Q: The target is an HPr domain-containing protein from Clostridia: MTVRKVQFESMDEVNRFLDVTEHFPFAVDLKRGSRTVNGKSILGVASIGLGREMDFCAHVPELAPEITSSLGFCMR

The starting antibody Fv, numbered sequentially along each chain, is: VH: QVQLVESGGGVVQPGRSLRLSCAASGFTFSKSRMHWVRQAPGKGLEWVAVILPDGSLKYYADSVKGRFTISRDNSKNTLYLQMNSLRAEDTAVYYCARDRYIRKDRTWKMDIWGQGTMVTVSS VL: DIQMTQSPSTLSASVGDRVTITCRASQSIDTNLAWYQQKPGKAPKLLIYKASILQSGVPLRFSGSGSGTEFTLTISSLQPDDFATYYCQQSYDPYTFGQGTKVEIK

Folding the sequences together gives this model.
């Protein structure tokens, strides 16, 4: 599992995040405190909120550089 | 017309290797995710592997991890499966399948399948 | 792996019957579910993707529903061409097929 810190400053960033994660052939989760949501679900991601740092958890041993680059806008 | 044609199947002894090919035509191969899916005689479908359009990421079922390698050559519109250390349980028809992203639905679909190529692993 | 369980394993039905096949995921897969039809000696054919979207060229008697962990494929009025084996498939992490449901002539 690969874990990174992410944060969204707008719904545009949430939508941009989803445009990337929907292309993954592996599961992703977003975690903040005890909450875990599906990182490919607009309802899940929208429910967790803006302006707060959270854990992006990818169910892979490492992220390809192309993926990391595509998500750079929300990585912290 | 959109078409996928598998080749390279055959009868091999356990422990041997075999390389399957899947020739694609009628669509932009380099924009599709590609899969291998197998079906043992009289059994259900089992997903084997996926490769991203640019080849940057590859995923395997646990049953083949470390033995099989999926690859693609986008200049030849060809998908490959290198199968090493073959076992009797690898006996199956092997299908390649196109997985394409549908932007308006925000989803992928595995919409085109080849006819399959038979691999038999027996002593 | 996400386990996909279909029921029933075999279903006997007559032409004109309404047929319902269910598929249960071992964890939520949202709507990342497809349905396939397969006839003997043939490749699988996509029927439904994203749980409920009908693939182009598939007859309107086919429909899909569900989200989360429970999904159904319905054939509103079974036709002779519909006797086949049906598979569900999750695409959330990464890909798992159900064991199949064989629809046979009663």
């Amino acid at each position: 599992m690969t874990v990174r810190k992410v944060q969204f400053e707008s719904m545009d960033e949430v939508n941009r995040f989803l445009d990337v994660t929907e292309h993954f052939p592996f599961a992703v989760d977003l975690k903040r405190g005890s909450r875990t949501v599906n990182g490919k679900s607009i309802l899940g991601v929208a429910s967790i909120g803006l302006g707060r740092e959270m854990d992006f958890c990818a169910h892979v041993p490492e992220l390809a550089p192309e993926i990391t680059s595509s998500l750079g806008f929300c990585m912290r | 017309q959109v078409q996928l044609v598998e080749s390279g199947g055959g009868v091999v002894q356990p422990g041997r290797s075999l390389r399957l090919s899947c020739a694609a035509s009628g669509f932009t191969f380099s924009k599709s995710r590609m899969h291998w899916v197998r079906q043992a005689p009289g059994k259900g479908l089992e997903w084997v592997a996926v490769i991203l359009p640019d080849g940057s990421l590859k995923y395997y079922a646990d049953s083949v991890k470390g033995r099989f390698t999926i690859s693609r050559d986008n200049s030849k519109n060809t998908l490959y499966l290198q199968m090493n250390s073959l076992r009797a349980e690898d006996t199956a028809v092997y299908y390649c399948a196109r997985d394409r992203y549908i932007r308006k639905d925000r989803t992928w679909k595995m919409d085109i399948w080849g006819q399959g190529t038979m691999v038999t692993v027996s002593s | 792996d996400i386990q996909m369980t279909q029921s029933p394993s075999t279903l006997s039905a007559s032409v004109g019957d309404r047929v319902t096949i269910t598929c249960r995921a071992s964890q939520s897969i949202d709507t990342n579910l497809a349905w396939y039809q397969q006839k003997p000696g043939k490749a699988p054919k996509l029927l439904i993707y994203k749980a409920s979207i009908l693939q182009s060229g598939v007859p309107l008697r086919f429909s899909g529903s569900g989200s989360g962990t429970e999904f159904t494929l319905t054939i509103s009025s079974l036709q002779p061409d519909d006797f086949a084996t049906y598979y569900c498939q999750q695409s959330y992490d990464p890909y798992t097929f159900g064991q199949g449901t064989k629809v046979e002539i009663k």

A: All structures and binding outcomes here are computed predictions, and none has been measured.

Q: The first trial is VH R33K, in CDR-H1, where the arginine has no dependable modelled contacts. Would you call the predicted binding stronger or weaker?

A: Weaker. Lysine keeps the charge, but neither version settles convincingly on the target, so contacts cannot explain the drop. The start remains the parent sequence.

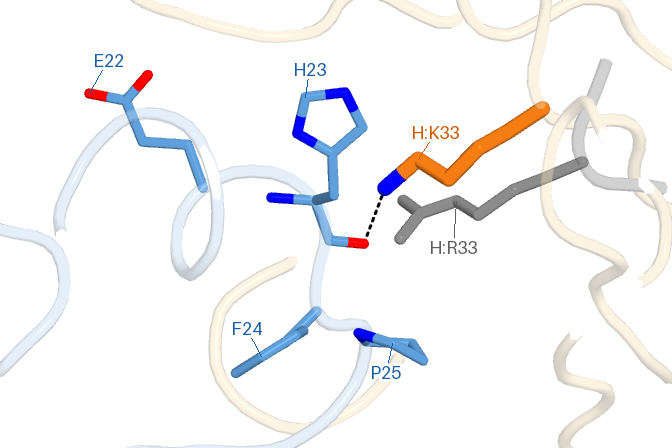
VH R33K near target E22, H23, F24 and P25, with the old side chain gray, the new one orange and the target blue. Dashes in these pictures mark polar contacts in a single prediction; a bond that most other predictions lack is treated as absent in the text.

Q: VH S56R + VL Y92F changes CDR-H2 and CDR-L3 residues with no known partners. Which way does predicted binding move?

A: Downward. Placement stays uncertain, and both swaps are dropped.

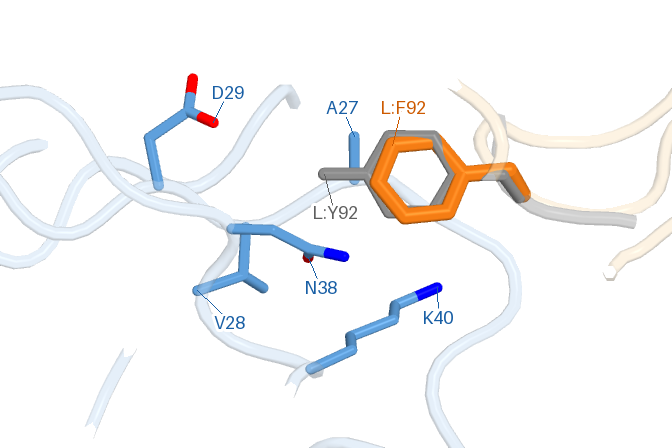
VL Y92F near target A27, D29 and N38.

Q: Does VH L52V + Y101G, at unplaced residues in CDR-H2 and CDR-H3, reduce predicted affinity?

A: Yes, it reduces it. Both swaps remove hydrophobic bulk, but there is no reliable complex to show whether that is the cause.

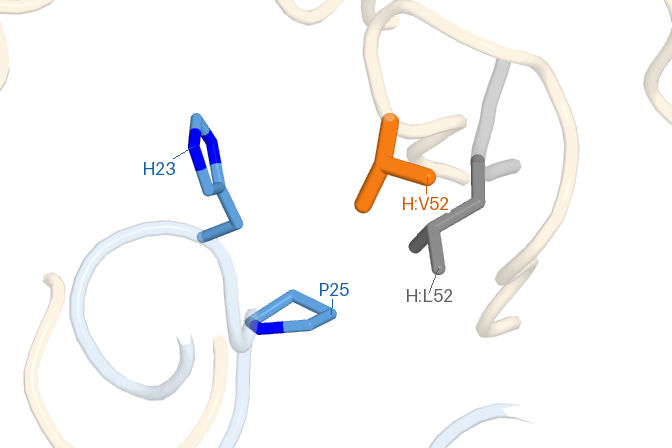
VH L52V near target H23 and P25.

Q: Could VH R33L + VH L52I + VL Y95H, again without established contacts, cost some predicted grip?

A: Yes, the modelled grip loosens. No clear binding mode emerges, and the parent sequence stands.

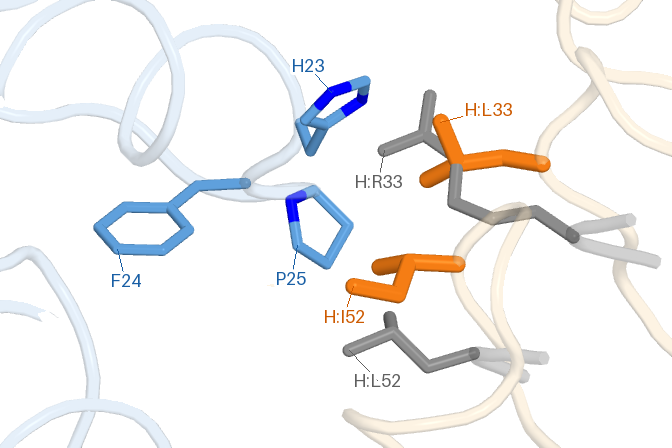
VH R33L + L52I near target H23, F24 and P25.

Q: Would VL Y92F alone bind weaker than the parent sequence in the model, or stronger?

A: Weaker, most likely. Removing the hydroxyl is unfavorable by itself here, though the uncertain structure cannot say why.

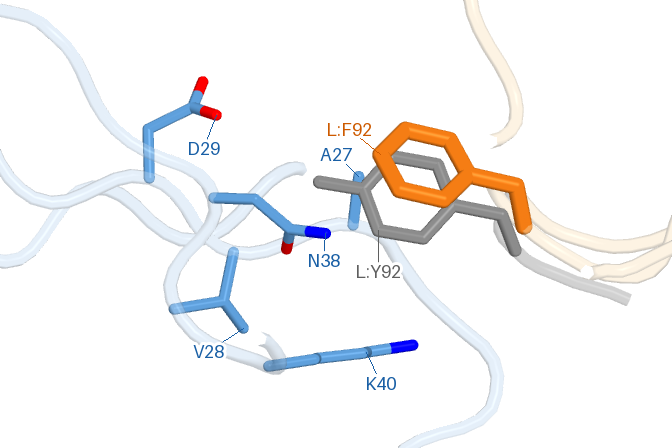
VL Y92F near target A27, D29 and N38.

Q: Is the binder improved by VH R33I + VL D30A, which removes two charges with no assigned partners from CDR-H1 and CDR-L1?

A: It appears not; predicted binding worsens. Docking remains unresolved, and neither swap is kept.

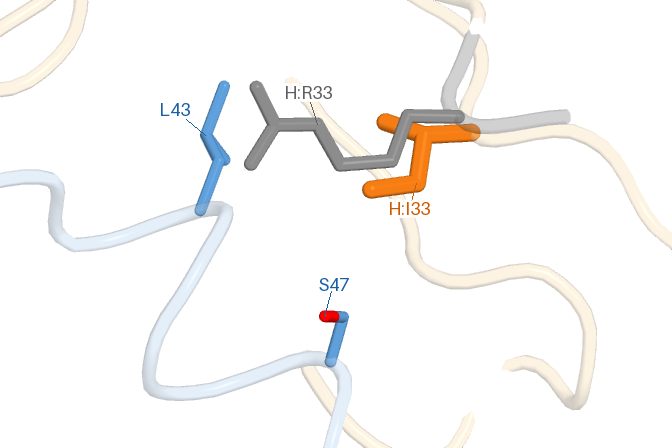
VH R33I near target L43 and S47, with the old binder laid onto the new pose.

Q: VL P94F replaces a CDR-L3 proline with no trustworthy contacts. Would you expect a stronger or weaker binder?

A: Much stronger in the prediction, and it becomes the parent sequence. The complex is now well defined: VL F94 rests against target P25, F26 and V60 and makes a backbone-to-backbone hydrogen bond with P25. Phenylalanine offers a backbone NH, which proline lacks, and a broad ring suited to this hydrophobic patch. Both probably help anchor the loop.

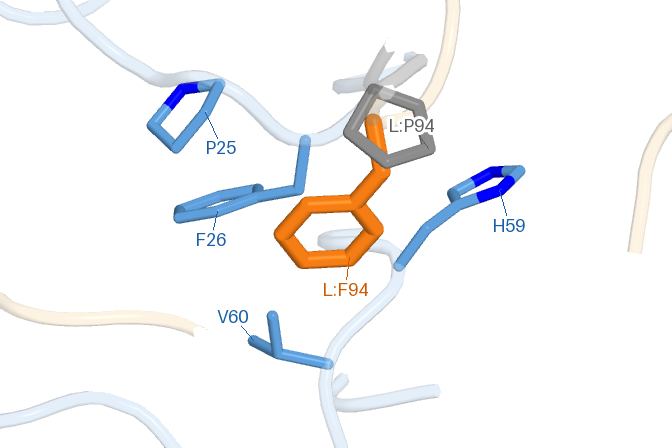
VL P94F near target P25, F26, H59 and V60.

Q: Consider VH V50F + VL D30N + VL F94L. VH V50 touches target P25, VL D30 hydrogen-bonds to target N38, and VL F94 covers the hydrophobic patch. Which direction does predicted binding take?

A: Sharply downward. VH F50 still touches P25, but VL N30 has no lasting partner, and VL L94 keeps the backbone bond while losing F26. VH Y101 and R106 also let go of target E22. New contacts with target H23, A27 and A64 apparently cannot compensate, and no single swap can be blamed.

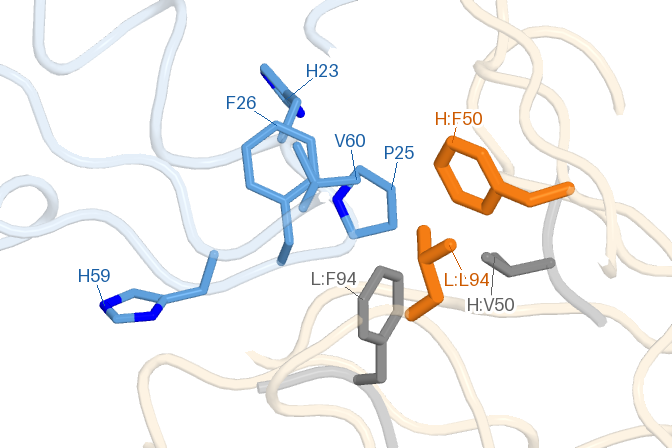
VL F94L + VH V50F near target H23, P25, F26 and V60.

Q: VL D93 lies against target A27 and H59, hydrogen-bonding to both, while VL Y95 joins F94 on target P25. Does VL D93L + F94S + Y95R reduce predicted affinity?

A: Yes, greatly. The model no longer places the antibody reliably. Removing a hydrogen-bonding carboxylate and two aromatic rings together probably dismantles the CDR-L3 anchor.

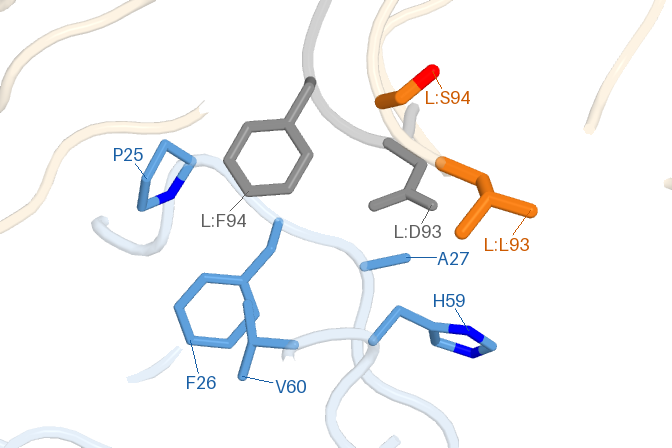
VL D93L + F94S near target P25, F26, A27, H59 and V60.

Q: VH L52 only grazes target H23 and P25, while VL F94 sits on its patch. Could VH L52N + VL F94I cost predicted grip?

A: Yes, it loosens greatly. VH N52 has no stable contact, and VL I94 retains only the backbone bond. VH S56 gains contact with target E66, but VL D93 loses its bond to target H59. Like the leucine variant, this suggests that a smaller aliphatic side chain cannot replace the ring, although neither swap is isolated.

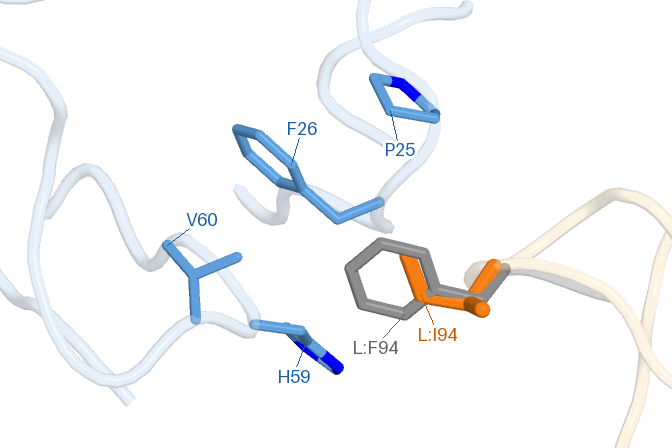
VL F94I near target P25, F26, H59 and V60.

Q: VH Y59 leans on target P25 and F26, and VL Y92 on target A27 and N38. Would VH Y59F + VL Y92W be predicted weaker or stronger?

A: Weaker, most likely. Both new rings keep those contacts, but VL D30 loses its bond to target N38, and VL D93 parts from target H59. The bulkier tryptophan may disturb its polar neighbors, though the lost VH hydroxyl could also matter.

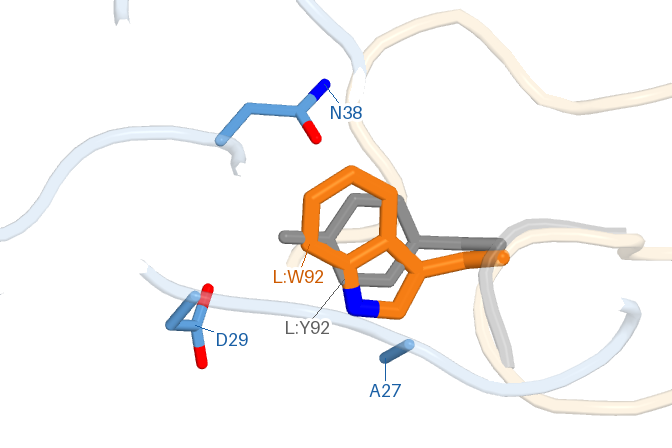
VL Y92W near target A27, D29 and N38.

Q: VH S56 brushes target E66, and VH Y101 lies against target E22 and hydrogen-bonds to it. Is the binder improved by VH S56R + Y101F?

A: It appears so; predicted binding rises, and both swaps join the parent sequence. VH F101 keeps the packing without the hydrogen bond, VH R56 still only brushes E66, and VH L52 settles onto target P25. Snugger packing or added positive charge near an acidic surface may help, but the contacts do not decide it.

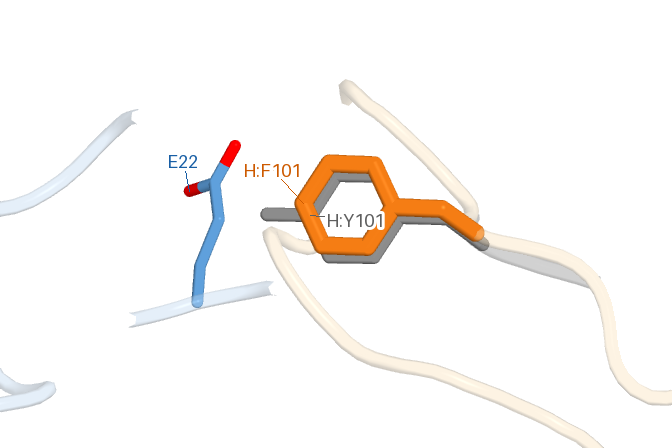
VH Y101F near target E22.

Q: VH K104, in CDR-H3, has no persistent target contact. Does VH K104R make a stronger or weaker predicted binder?

A: Neither; it is comparable to before and is not kept. Arginine carries the same charge and also finds no partner, which probably explains the indifference.

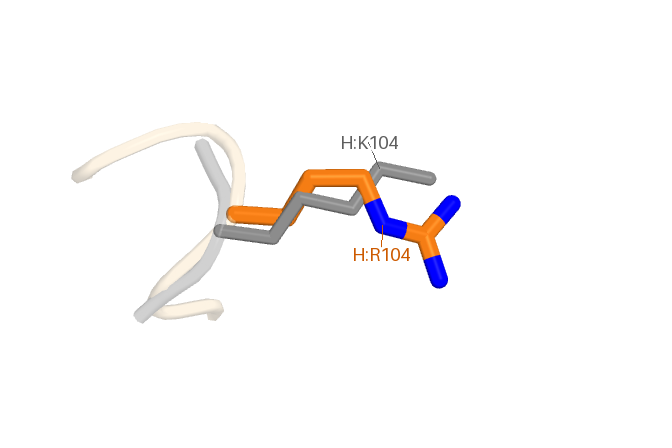
VH K104R, with no target residue close enough to draw.

Q: VH R56 skims target E66, VH R106 forms salt bridges with target D19 and E22, and VL D93 touches target H59 and A27, bonding to the latter's backbone. Where does VH R56L + VH R106I + VL D93S send predicted binding?

A: Steeply downward. VH L56 does pack against E66, but VH I106 cannot form salt bridges, and the short VL S93 makes only glancing contacts. Losing polar links on both chains is the likely cost.

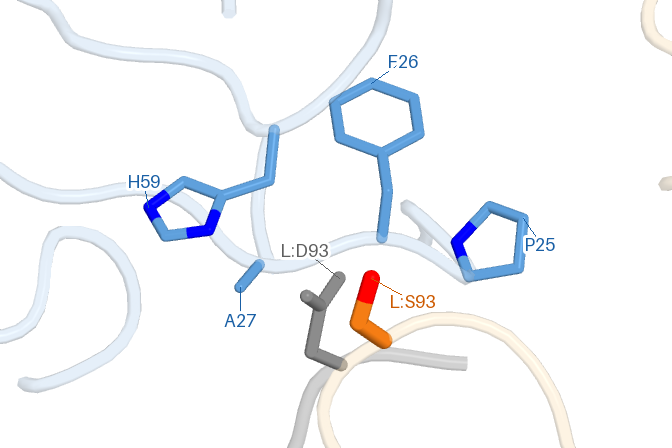
VL D93S near target P25, F26, A27 and H59.

Q: VH R103 has a salt bridge to target E22, while VL N32 makes no regular contact. Does VH R103K + VL N32D reduce predicted affinity?

A: No, it leaves it about as is, so the parent sequence stays. VH K103 reaches both target D19 and E22, and VL D32 remains unengaged. Either positive side chain seems to serve, and the extra bridge brings no evident net gain.

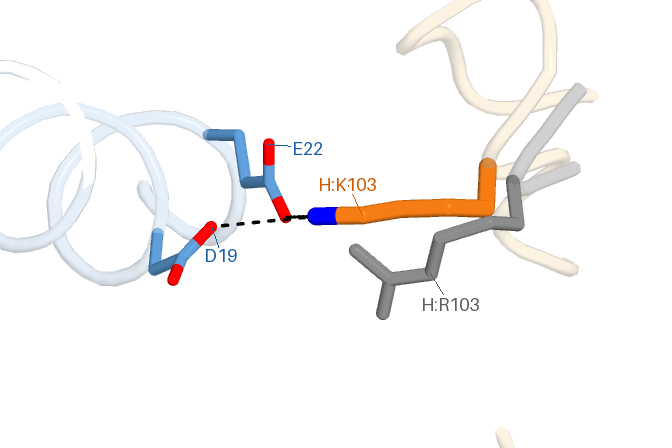
VH R103K near target D19 and E22.

Q: VH G55 and D105 have no steady partners, while VH W108 touches target H23 and hydrogen-bonds to the backbone of target E22. Could VH G55P + D105H + W108H cost predicted grip?

A: No, the modelled grip tightens, and all three are kept. VH H108 both packs against and hydrogen-bonds to target H23. VH F101 now reaches H23 too, and VH R56 closes on target E66. VH P55 and H105 stay unengaged, but proline may stiffen CDR-H2, and losing aspartate may ease repulsion from the acidic helix. The credit cannot be divided.

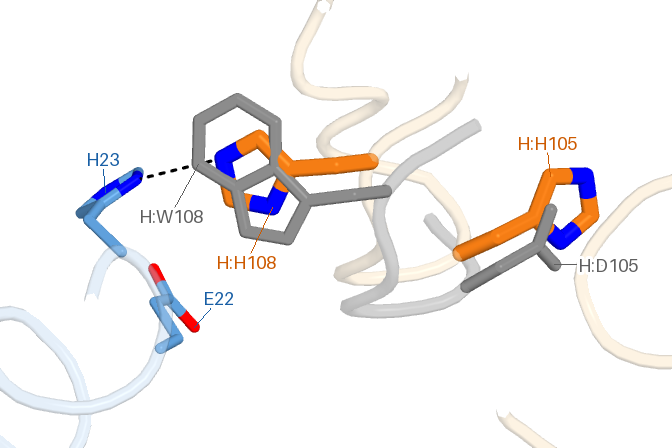
VH W108H + D105H near target E22 and H23.

Q: Which design is best overall?

A: The one carrying VL P94F and VH G55P + S56R + Y101F + D105H + W108H. It is predicted to bind far better than the start, with a confidently modelled interface: VH: QVQLVESGGGVVQPGRSLRLSCAASGFTFSKSRMHWVRQAPGKGLEWVAVILPDPRLKYYADSVKGRFTISRDNSKNTLYLQMNSLRAEDTAVYYCARDRFIRKHRTHKMDIWGQGTMVTVSS VL: DIQMTQSPSTLSASVGDRVTITCRASQSIDTNLAWYQQKPGKAPKLLIYKASILQSGVPLRFSGSGSGTEFTLTISSLQPDDFATYYCQQSYDFYTFGQGTKVEIK

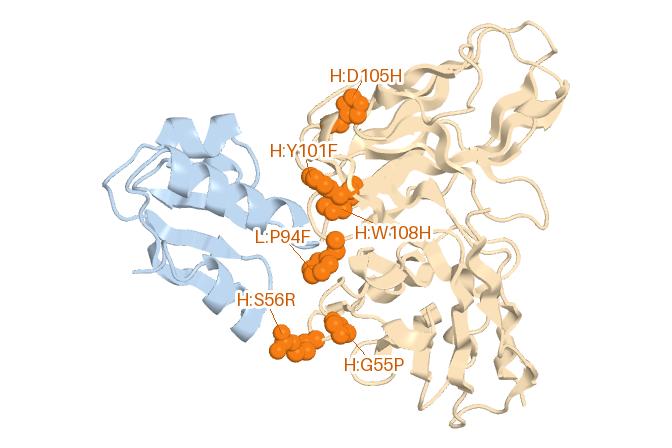
The whole final complex, with the target pale blue, the binder pale orange and side chains that differ from the start as orange spheres.

Q: What does this target want from a binder?

A: Above all, the predictions favor phenylalanine at VL 94, covering target P25, F26 and V60 and bonding to the P25 backbone. VH V50, L52 and Y59 and VL Y95 surround P25 with further hydrophobic surface. Beside them, the models favor aspartates at VL 30 and 93, bonding to target N38 and the A27 backbone, and tyrosine at VL 92 against A27.

On the helical parts, they favor positive charge: VH R106 for target D19 and E22, and VH R56 for target E66. Around target H23, the best design uses rings at VH 101 and 108 and a hydrogen bond from VH R33 to the backbone.

They argue against proline at VL 94. With less certainty, since these swaps come in groups, they also argue against smaller side chains there, tryptophan at VL 92, and neutralizing VL D30, VL D93 or VH R106.